# Fitting a helical minibinder to a BrnT family toxin

How do you cover a protein surface where aromatic rings lie right beside charged side chains? The rings favor nonpolar company, while the charges need water or a suitable partner. That is the problem posed by this site on a bacterial BrnT family toxin, and the binder facing it is a three-helix miniprotein of 66 residues.

Target sequence: MGETVIHGRFEWDKEKEMLNMKKHGISFEEILPMFDDPLFWEREDFIHSSLDEIRYIGTAKVNGFAVIVSSYTERERIRIISARASTKEEERFYEQWCKQFYN

Starting binder: NEEESEEAKEIVQILFTLFVEARDEGDEEDIKIVKKMLEKFEKNGKSFELTEEELEKAVEIIEKYQ

The two are predicted to dock like this:
């Protein structure tokens, strides 16, 4: 079990953040504002959810680009597992979602 | 109508999840299949419809990841 970083209502494994930064160039700390975006799109990750742990995928814009936060959970805190920039295709589909459903 | 809109919303959420997962796994065939379905959503909005065959393909892809 690695070191858990606590950041307000968020938490994450420090080693996972370091790997995420190496792989995707994004820290978990810098994407936290996405969770307060009125257009934040959260949906269940039925592929990675289990009976013991429901996981979510969230999408929103942060710092001028769209971000997909893959595999976070809601316990006492929101636990962030991974995050990456969206592809252009994912961004187009996200924009249509916003236009059609206007959450 | 509200029931059709809610069904479309649920389907899009499923398709987008599959698209993200197929890309993360590097499965080019699944990426192409799911992309075509999402392109129908992009083109037609919440009034888009999937054929029975397309729905069956989506189920096959879901089962692959579970």
């Amino acid at each position: 079990m690695g070191e858990t970083v606590i950041h307000g209502r968020f938490e994450w494994d420090k080693e996972k953040e370091m790997l995420n930064m190496k792989k995707h160039g994004i820290s978990f700390e810098e994407i936290l504002p996405m969770f307060d975006d009125p257009l934040f799109w959260e949906r269940e990750d039925f592929i990675h959810s289990s009976l013991d742990e429901i996981r979510y995928i969230g999408t929103a814009k942060v710092n001028g680009f769209a971000v997909i936060v893959s595999s976070y959970t809601e316990r006492e805190r929101i636990r962030i597992i991974s995050a990456r920039a969206s592809t252009k295709e994912e961004e187009r589909f996200y924009e249509q979602w916003c236009k059609q459903f206007y959450n | 109508n509200e029931e059709e809109s809610e069904e479309a919303k649920e389907i899009v959420q499923i398709l987008f999840t599959l698209f993200v997962e197929a890309r993360d796994e590097g499965d080019e065939e699944d990426i192409k299949i799911v992309k075509k379905m999402l392109e129908k959503f992009e083109k037609n909005g919440k009034s888009f419809e999937l054929t029975e065959e397309e729905l069956e393909k989506a189920v096959e892809i879901i089962e692959k990841y579970q």

All structures and outcomes here come from a structural model, so they are plausible predictions that no measurement has confirmed.

In the starting design, binder helix 1 runs across the target's strand residues W41 and R43 and reaches a target loop carrying F46 and I47. Binder helix 3 also touches that loop. Helices 1 and 2 both meet a target helix that displays F93, W97 and F101 alongside the charged E89, E90 and R92.

Each round applies one or more edits to the template, meaning the best design so far, and is judged against it.

## Helix 2 and the face of helix 1

Round 1: what does V34A do in binder helix 2?

Result: Computed binding goes down sharply. Binder V34 has no consistent contact with the target, yet with alanine there the model cannot place the binder reliably. Interface contacts do not explain this. The valine may support the binder's own fold, with alanine leaving a gap.

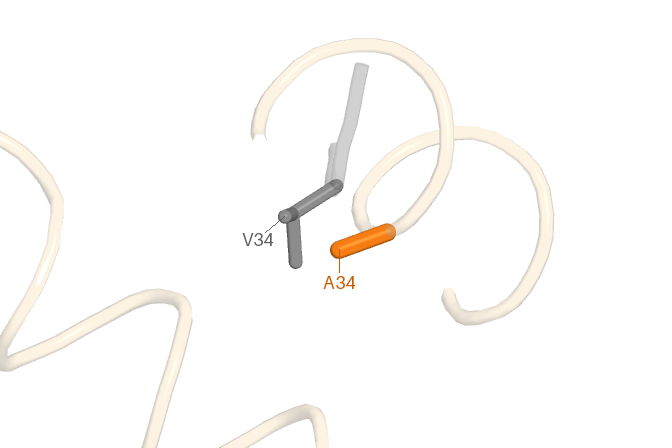
V34A with the old side chain in gray and the new one in orange; target residues, blue in the close-ups, are too distant to appear here. In every panel, a dashed line is a polar contact in that particular model; the text counts only contacts that most of the models share.

Round 2: how does F19R fare in helix 1?

Result: It sends computed binding far down. Binder F19 rests against target E89, E90 and F93, and the arginine variant has no dependable bound arrangement. A positive charge might seem a natural match for the glutamates, but a flat ring probably fits better against their carbon stems and the neighboring F93.

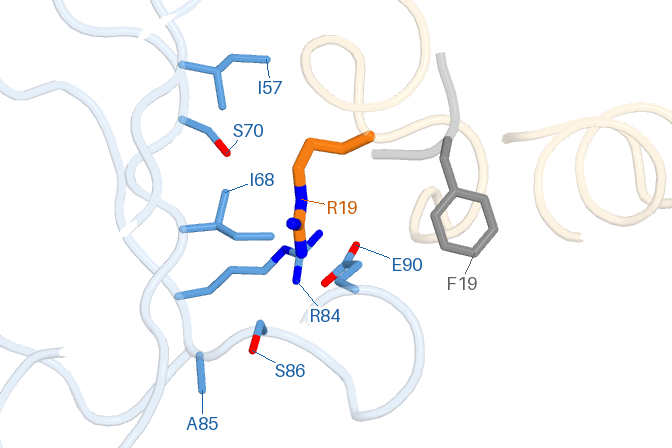
F19R laid onto the earlier design's pose, with target residues including I68, R84 and E90.

Round 3: what comes of I14F + V20H, both in helix 1?

Result: Computed binding goes down a long way. In the template, binder I14 lies against target F46, while binder V20 grazes target R43, I68, R84 and E90. The variant's position on the target is uncertain. Either new ring could crowd its surroundings, and the pair does not reveal which edit is responsible.

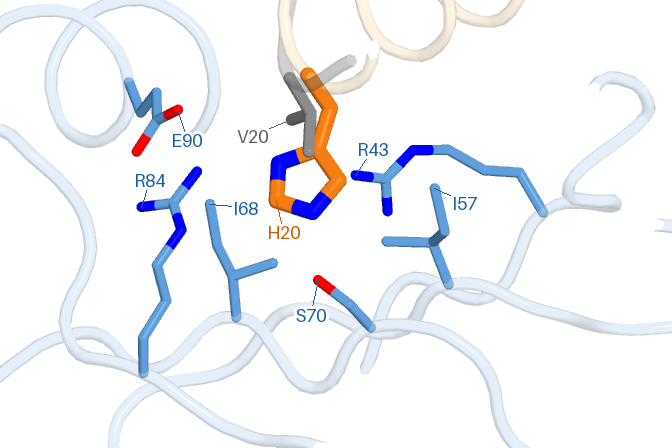
V20H overlaid on the earlier design's pose, near target R43, I68, R84 and E90.

## Around target W97

Round 4: what happens with F41N in binder helix 2?

Result: Down goes computed binding, by a wide margin. Binder F41 nestles among target Q96, W97, Q100 and F101, with a backbone hydrogen bond to Q96. With asparagine, no convincing complex emerges. A small polar amide is probably a poor substitute for a ring among these aromatic neighbors.

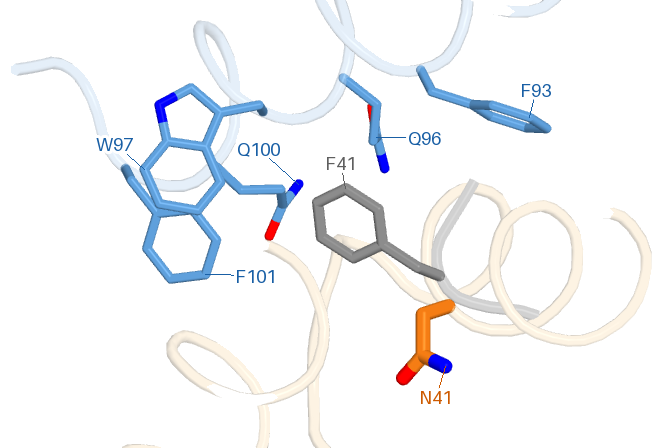
F41N placed on the earlier design's pose, beside target F93, Q96, W97, Q100 and F101.

Round 5: how does the design respond to Q13S in helix 1?

Result: Computed binding goes up, and Q13S enters the template. Binder Q13 hydrogen-bonds to target W41 and presses against target W41, R43 and W97, whereas serine only brushes them. Losing contacts does not itself explain a gain. One possibility is that a shorter side chain lets the helix settle more comfortably against these bulky residues.

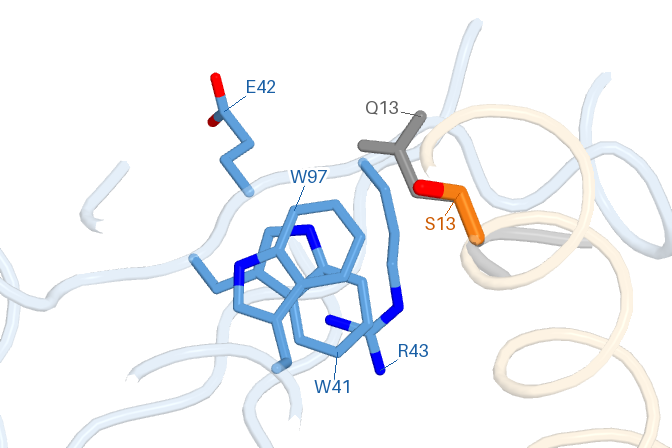
Q13S with target W41, E42, R43 and W97.

Round 6: what about F41W + Q66F, in helix 2 and at the binder's tail?

Result: The pair takes computed binding down steeply. The new binder tryptophan meets target F93, Q96 and W97, but lacks the phenylalanine's contacts with Q100 and F101 and its backbone hydrogen bond to Q96. Binder E42 loses its backbone hydrogen bond to target Q96, and binder K46 lets go of target Q100 and F101. At the tail, binder F66 lies against target F46 and I47, where glutamine only skimmed F46. The two larger rings together may shift how the binder sits, but neither can be blamed alone.

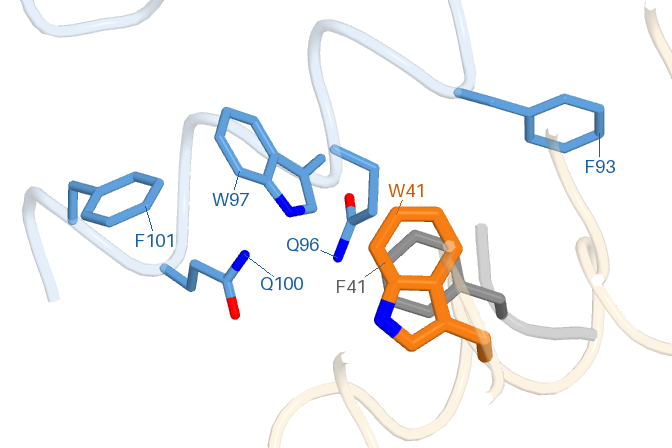
F41W with target F93, Q96, W97, Q100 and F101.

## The patch around target E89 and E90

Round 7: where does F19V + K35T, in helices 1 and 2, lead?

Result: Computed binding goes down. Binder V19 keeps none of the ring's steady contacts with target E89, E90 and F93. Binder T35 only grazes target E89 and F93, giving up lysine's salt bridge to E89, and binder E39 now sits near that same negative charge. Lost packing and poorer charge pairing could both contribute.

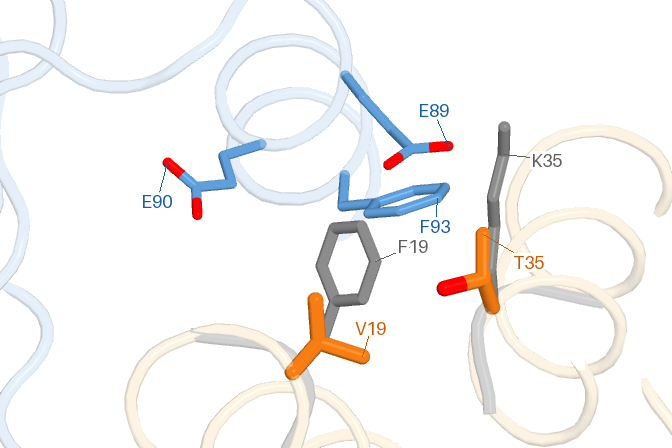
F19V + K35T with target E89, E90 and F93.

Round 8: what is the effect of R23I in helix 1?

Result: This edit moves computed binding up, so the template now carries Q13S + R23I. Binder R23 forms a salt bridge with target E90 in the starting design, but after Q13S its only notable interaction is a close approach to the positively charged target R84. Isoleucine removes that repulsion and fits against target T87 and E90, which plausibly accounts for the gain. Among other shifts, binder E39 gains a salt bridge to target R92 and binder K35 reaches target F93.

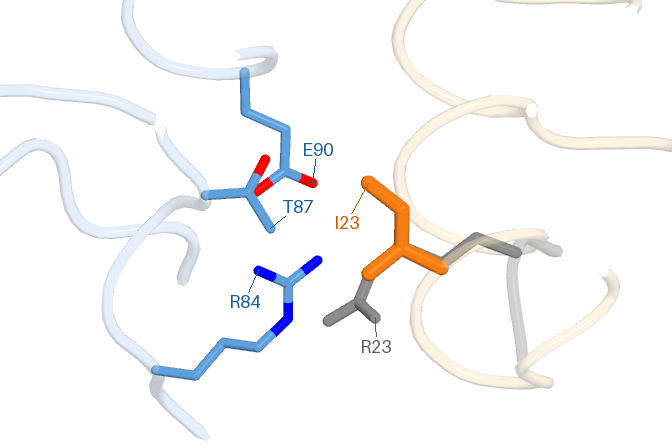
R23I with target R84, T87 and E90.

Round 9: how does F19N play out in helix 1?

Result: Computed binding goes down with this edit. Asparagine makes only glancing contact with target E90, where the ring covered E89, E90 and F93. The salt bridges from binder K35 to target E89 and from binder E39 to target R92 also disappear, as does binder I23's contact with target T87. This lone edit suggests that the phenylalanine both fills the patch and steadies its neighbors.

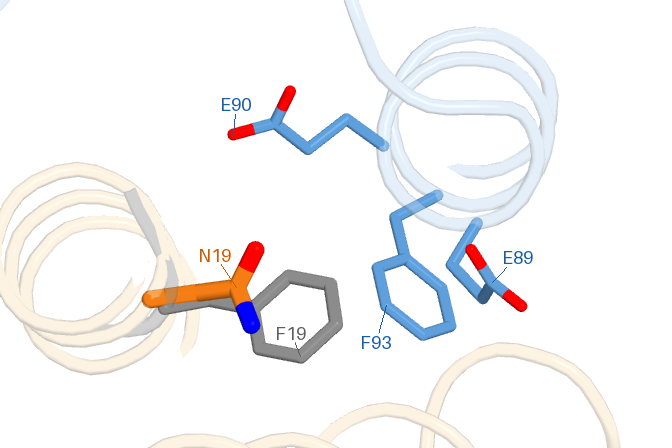
F19N with target E89, E90 and F93.

## The loop at target F46 and I47

Round 10: what does Y65W do in helix 3?

Result: Computed binding holds about level, and the template keeps Y65. Tyrosine and tryptophan both lean on target I47, so the larger ring appears to find nothing extra to cover.

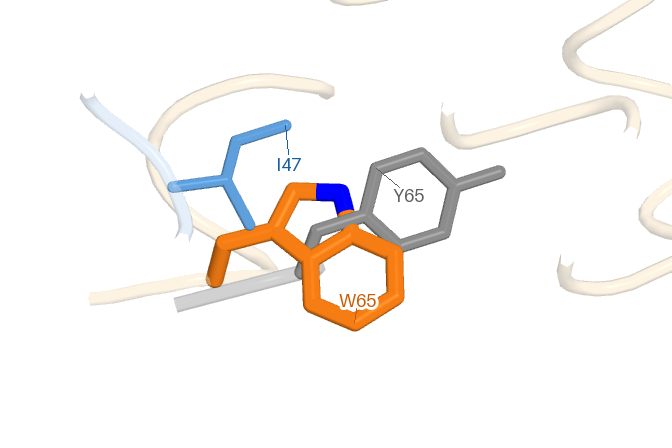
Y65W beside target I47.

Round 11: what follows from E21T in helix 1?

Result: There is little change in computed binding, and binder E21 stays. Threonine sits against target I47 just as glutamate does, suggesting that this contact relies on the side chain's carbon atoms more than its charge.

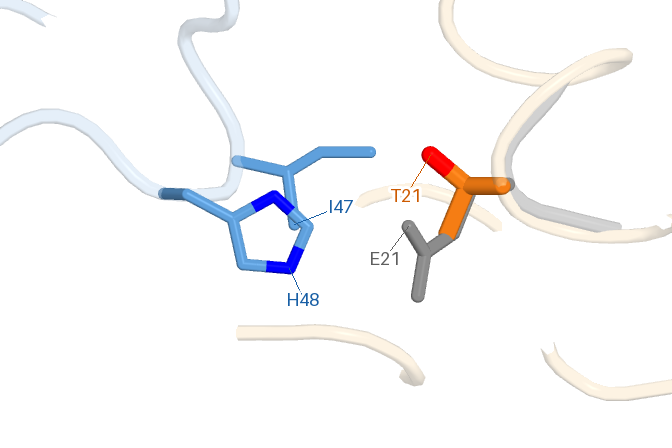
E21T with target I47 and H48.

Round 12: how does Q66L fare at the binder's tail?

Result: Computed binding stays roughly where it is, and the edit is not kept. Glutamine and leucine alike only skim target F46 and I47. A greasier side chain presumably earns little when so little of it is buried.

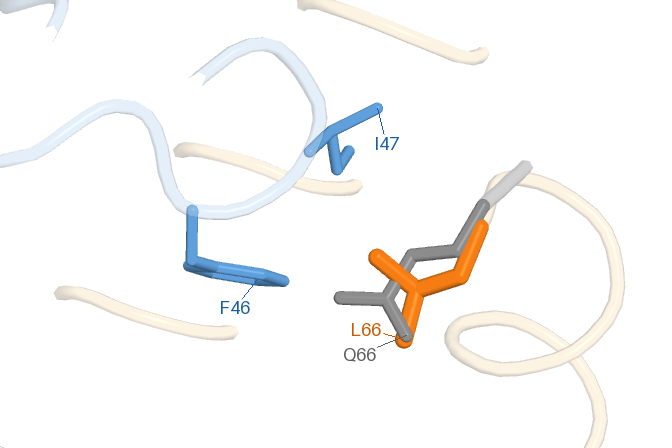
Q66L with target F46 and I47.

Round 13: what happens with E21Y + E39P, in helices 1 and 2?

Result: Computed binding goes down heavily. In the template, binder E21 touches target I47, while binder E39 forms a salt bridge with target R92 and rests on F93. The variant cannot be placed with confidence. Proline removes the charge and tends to disrupt helices, making it a reasonable suspect, though the tyrosine could also crowd the target loop.

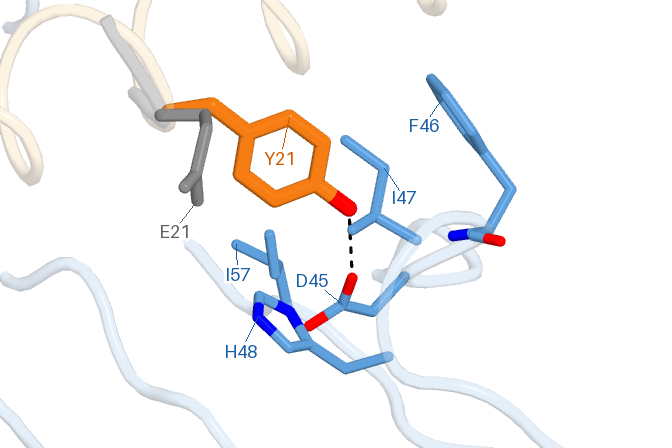
E21Y superimposed on the earlier design's pose, with target D45, F46, I47, H48 and I57.

## The aromatic residues of the target's helix and loop

Round 14: what comes of D30S + F41W, both in binder helix 2?

Result: Computed binding goes up, and both edits join Q13S + R23I in the template. Binder position 30 has no lasting target contact before or after. The binder's tryptophan keeps the phenylalanine's contacts with target Q96, W97, Q100 and F101, adds F93, and hydrogen-bonds to Q100. Some interactions elsewhere are lost, including binder F16's contact with target Y94.

The broader coverage is an appealing explanation, but D30S could contribute through the binder's own structure. In round 6, with a different partner edit and before R23I, the same tryptophan misses target Q100 and F101, so its fit seems to depend on context.

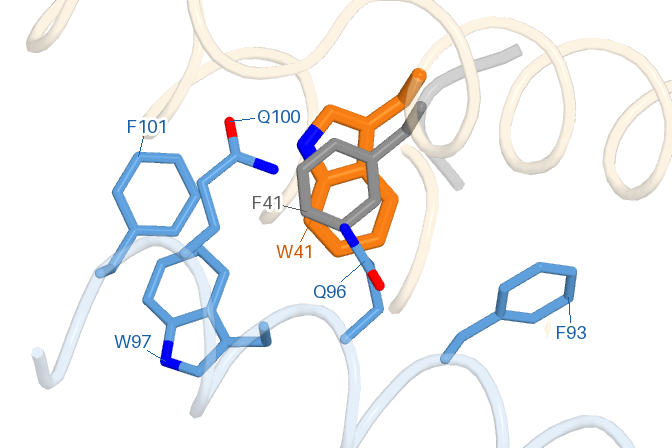
F41W among target F93, Q96, W97, Q100 and F101.

Round 15: how does the design respond to L18Y in helix 1?

Result: The edit brings computed binding down. Binder L18 lies against target F46, but tyrosine contacts I47 instead. Binder T17 and I62 also lose touch with F46, and binder K46 with target F101. The longer ring seems to break up the group of side chains that cradles F46.

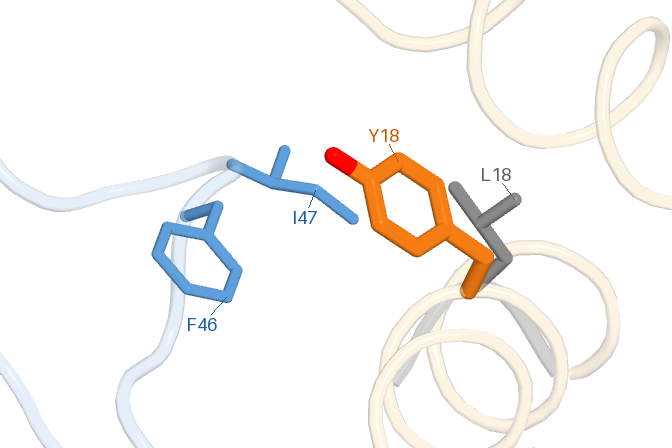
L18Y with target F46 and I47.

Round 16: what is the effect of K9M + W41K, in binder helices 1 and 2?

Result: Computed binding goes far down. Binder K9 spans target W97 and F101, while methionine reaches only F101. Lysine at binder position 41 retains just target W97 from the tryptophan's broad footprint and loses the hydrogen bond to Q100. Removing the ring is the likelier cause, given round 4, although this pair does not isolate it.

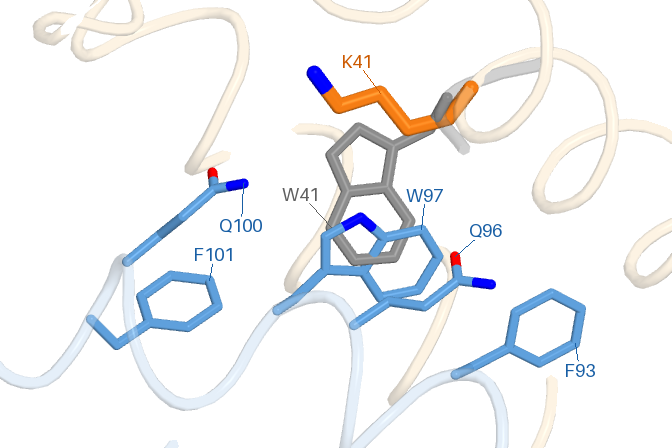
W41K in the binder, with target F93, Q96, W97, Q100 and F101.

Round 17: what does L38F do in helix 2?

Result: With this edit, computed binding goes down. Both side chains contact target F93, but with phenylalanine in place, binder K35 no longer lies against target E89 and F93. The ring may push that lysine aside, at a cost not repaid by moving it away from the like-charged target R92.

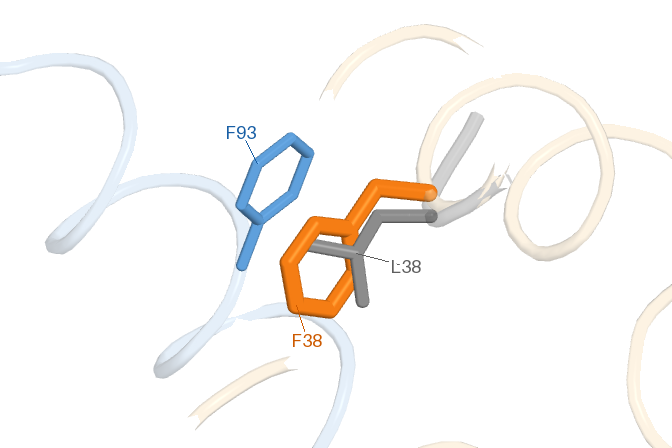
L38F beside target F93.

Round 18: where does D24S + E39D, in helices 1 and 2, lead?

Result: Computed binding is about unchanged, and the template stands. Binder S24 loses aspartate's salt bridge to target R84 and hardly reaches that residue. Binder D39 keeps the salt bridge to target R92 but gives up glutamate's packing against R92 and F93. These contacts may be worth little, unless the two edits offset each other.

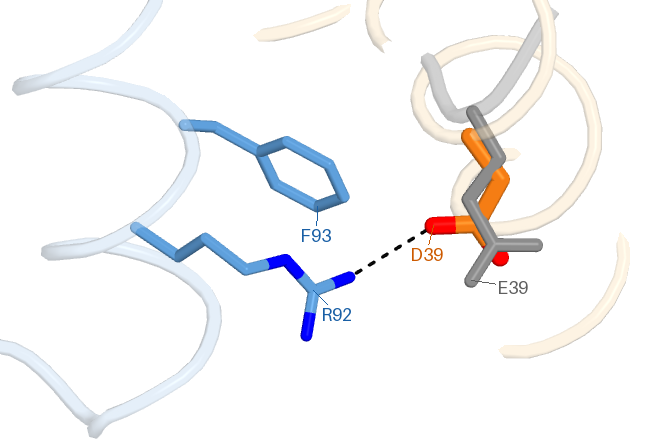
E39D with target R92 and F93.

## The whole interface

The best design comes from round 14 and carries Q13S + R23I + D30S + F41W. Relative to the start, its computed binding goes up by a large margin.

Final binder: NEEESEEAKEIVSILFTLFVEAIDEGDEESIKIVKKMLEKWEKNGKSFELTEEELEKAVEIIEKYQ

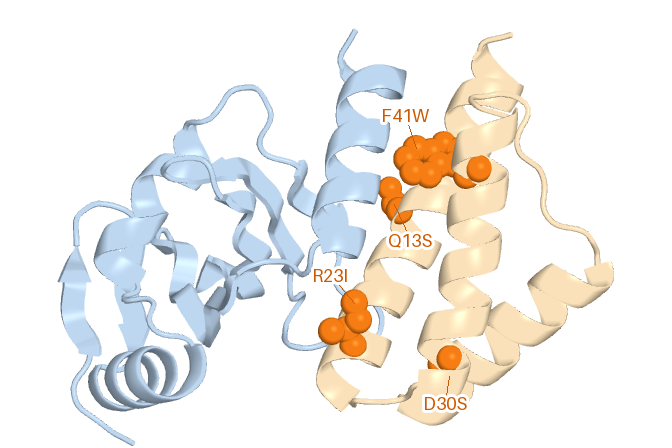
The whole final complex, with the target in pale blue, the binder in pale orange and the side chains that differ from the start as orange spheres.

What does this target want from a binder? The predictions favor aromatic rings at binder positions 19 and 41. Phenylalanine at 19 covers target E89, E90 and F93, and every variant that replaces it fares worse. Position 41 suits phenylalanine or tryptophan, provided the ring reaches target Q100 and F101 as well as W97. Binder F16, never edited, lies between these regions against target W41, R43, E90 and F93.

Around those rings, the predictions favor modest side chains in the binder: a small serine at 13, a nonpolar isoleucine at 23 in place of a positive charge near target R84, and leucines at 18 and 38 against target F46 and F93. Binder K35, E39 and E42 supply opposite charges for target E89 and R92. Binder positions 21, 65 and 66 tolerate the single edits tried there, and 24 and 39 tolerate being trimmed together.

The modelled results argue against small or charged replacements for the rings at 19 and 41, against enlarging those leucines into aromatics, and, less directly, against proline within helix 2. They also favor keeping binder V34, which appears to matter even without a steady contact with the target.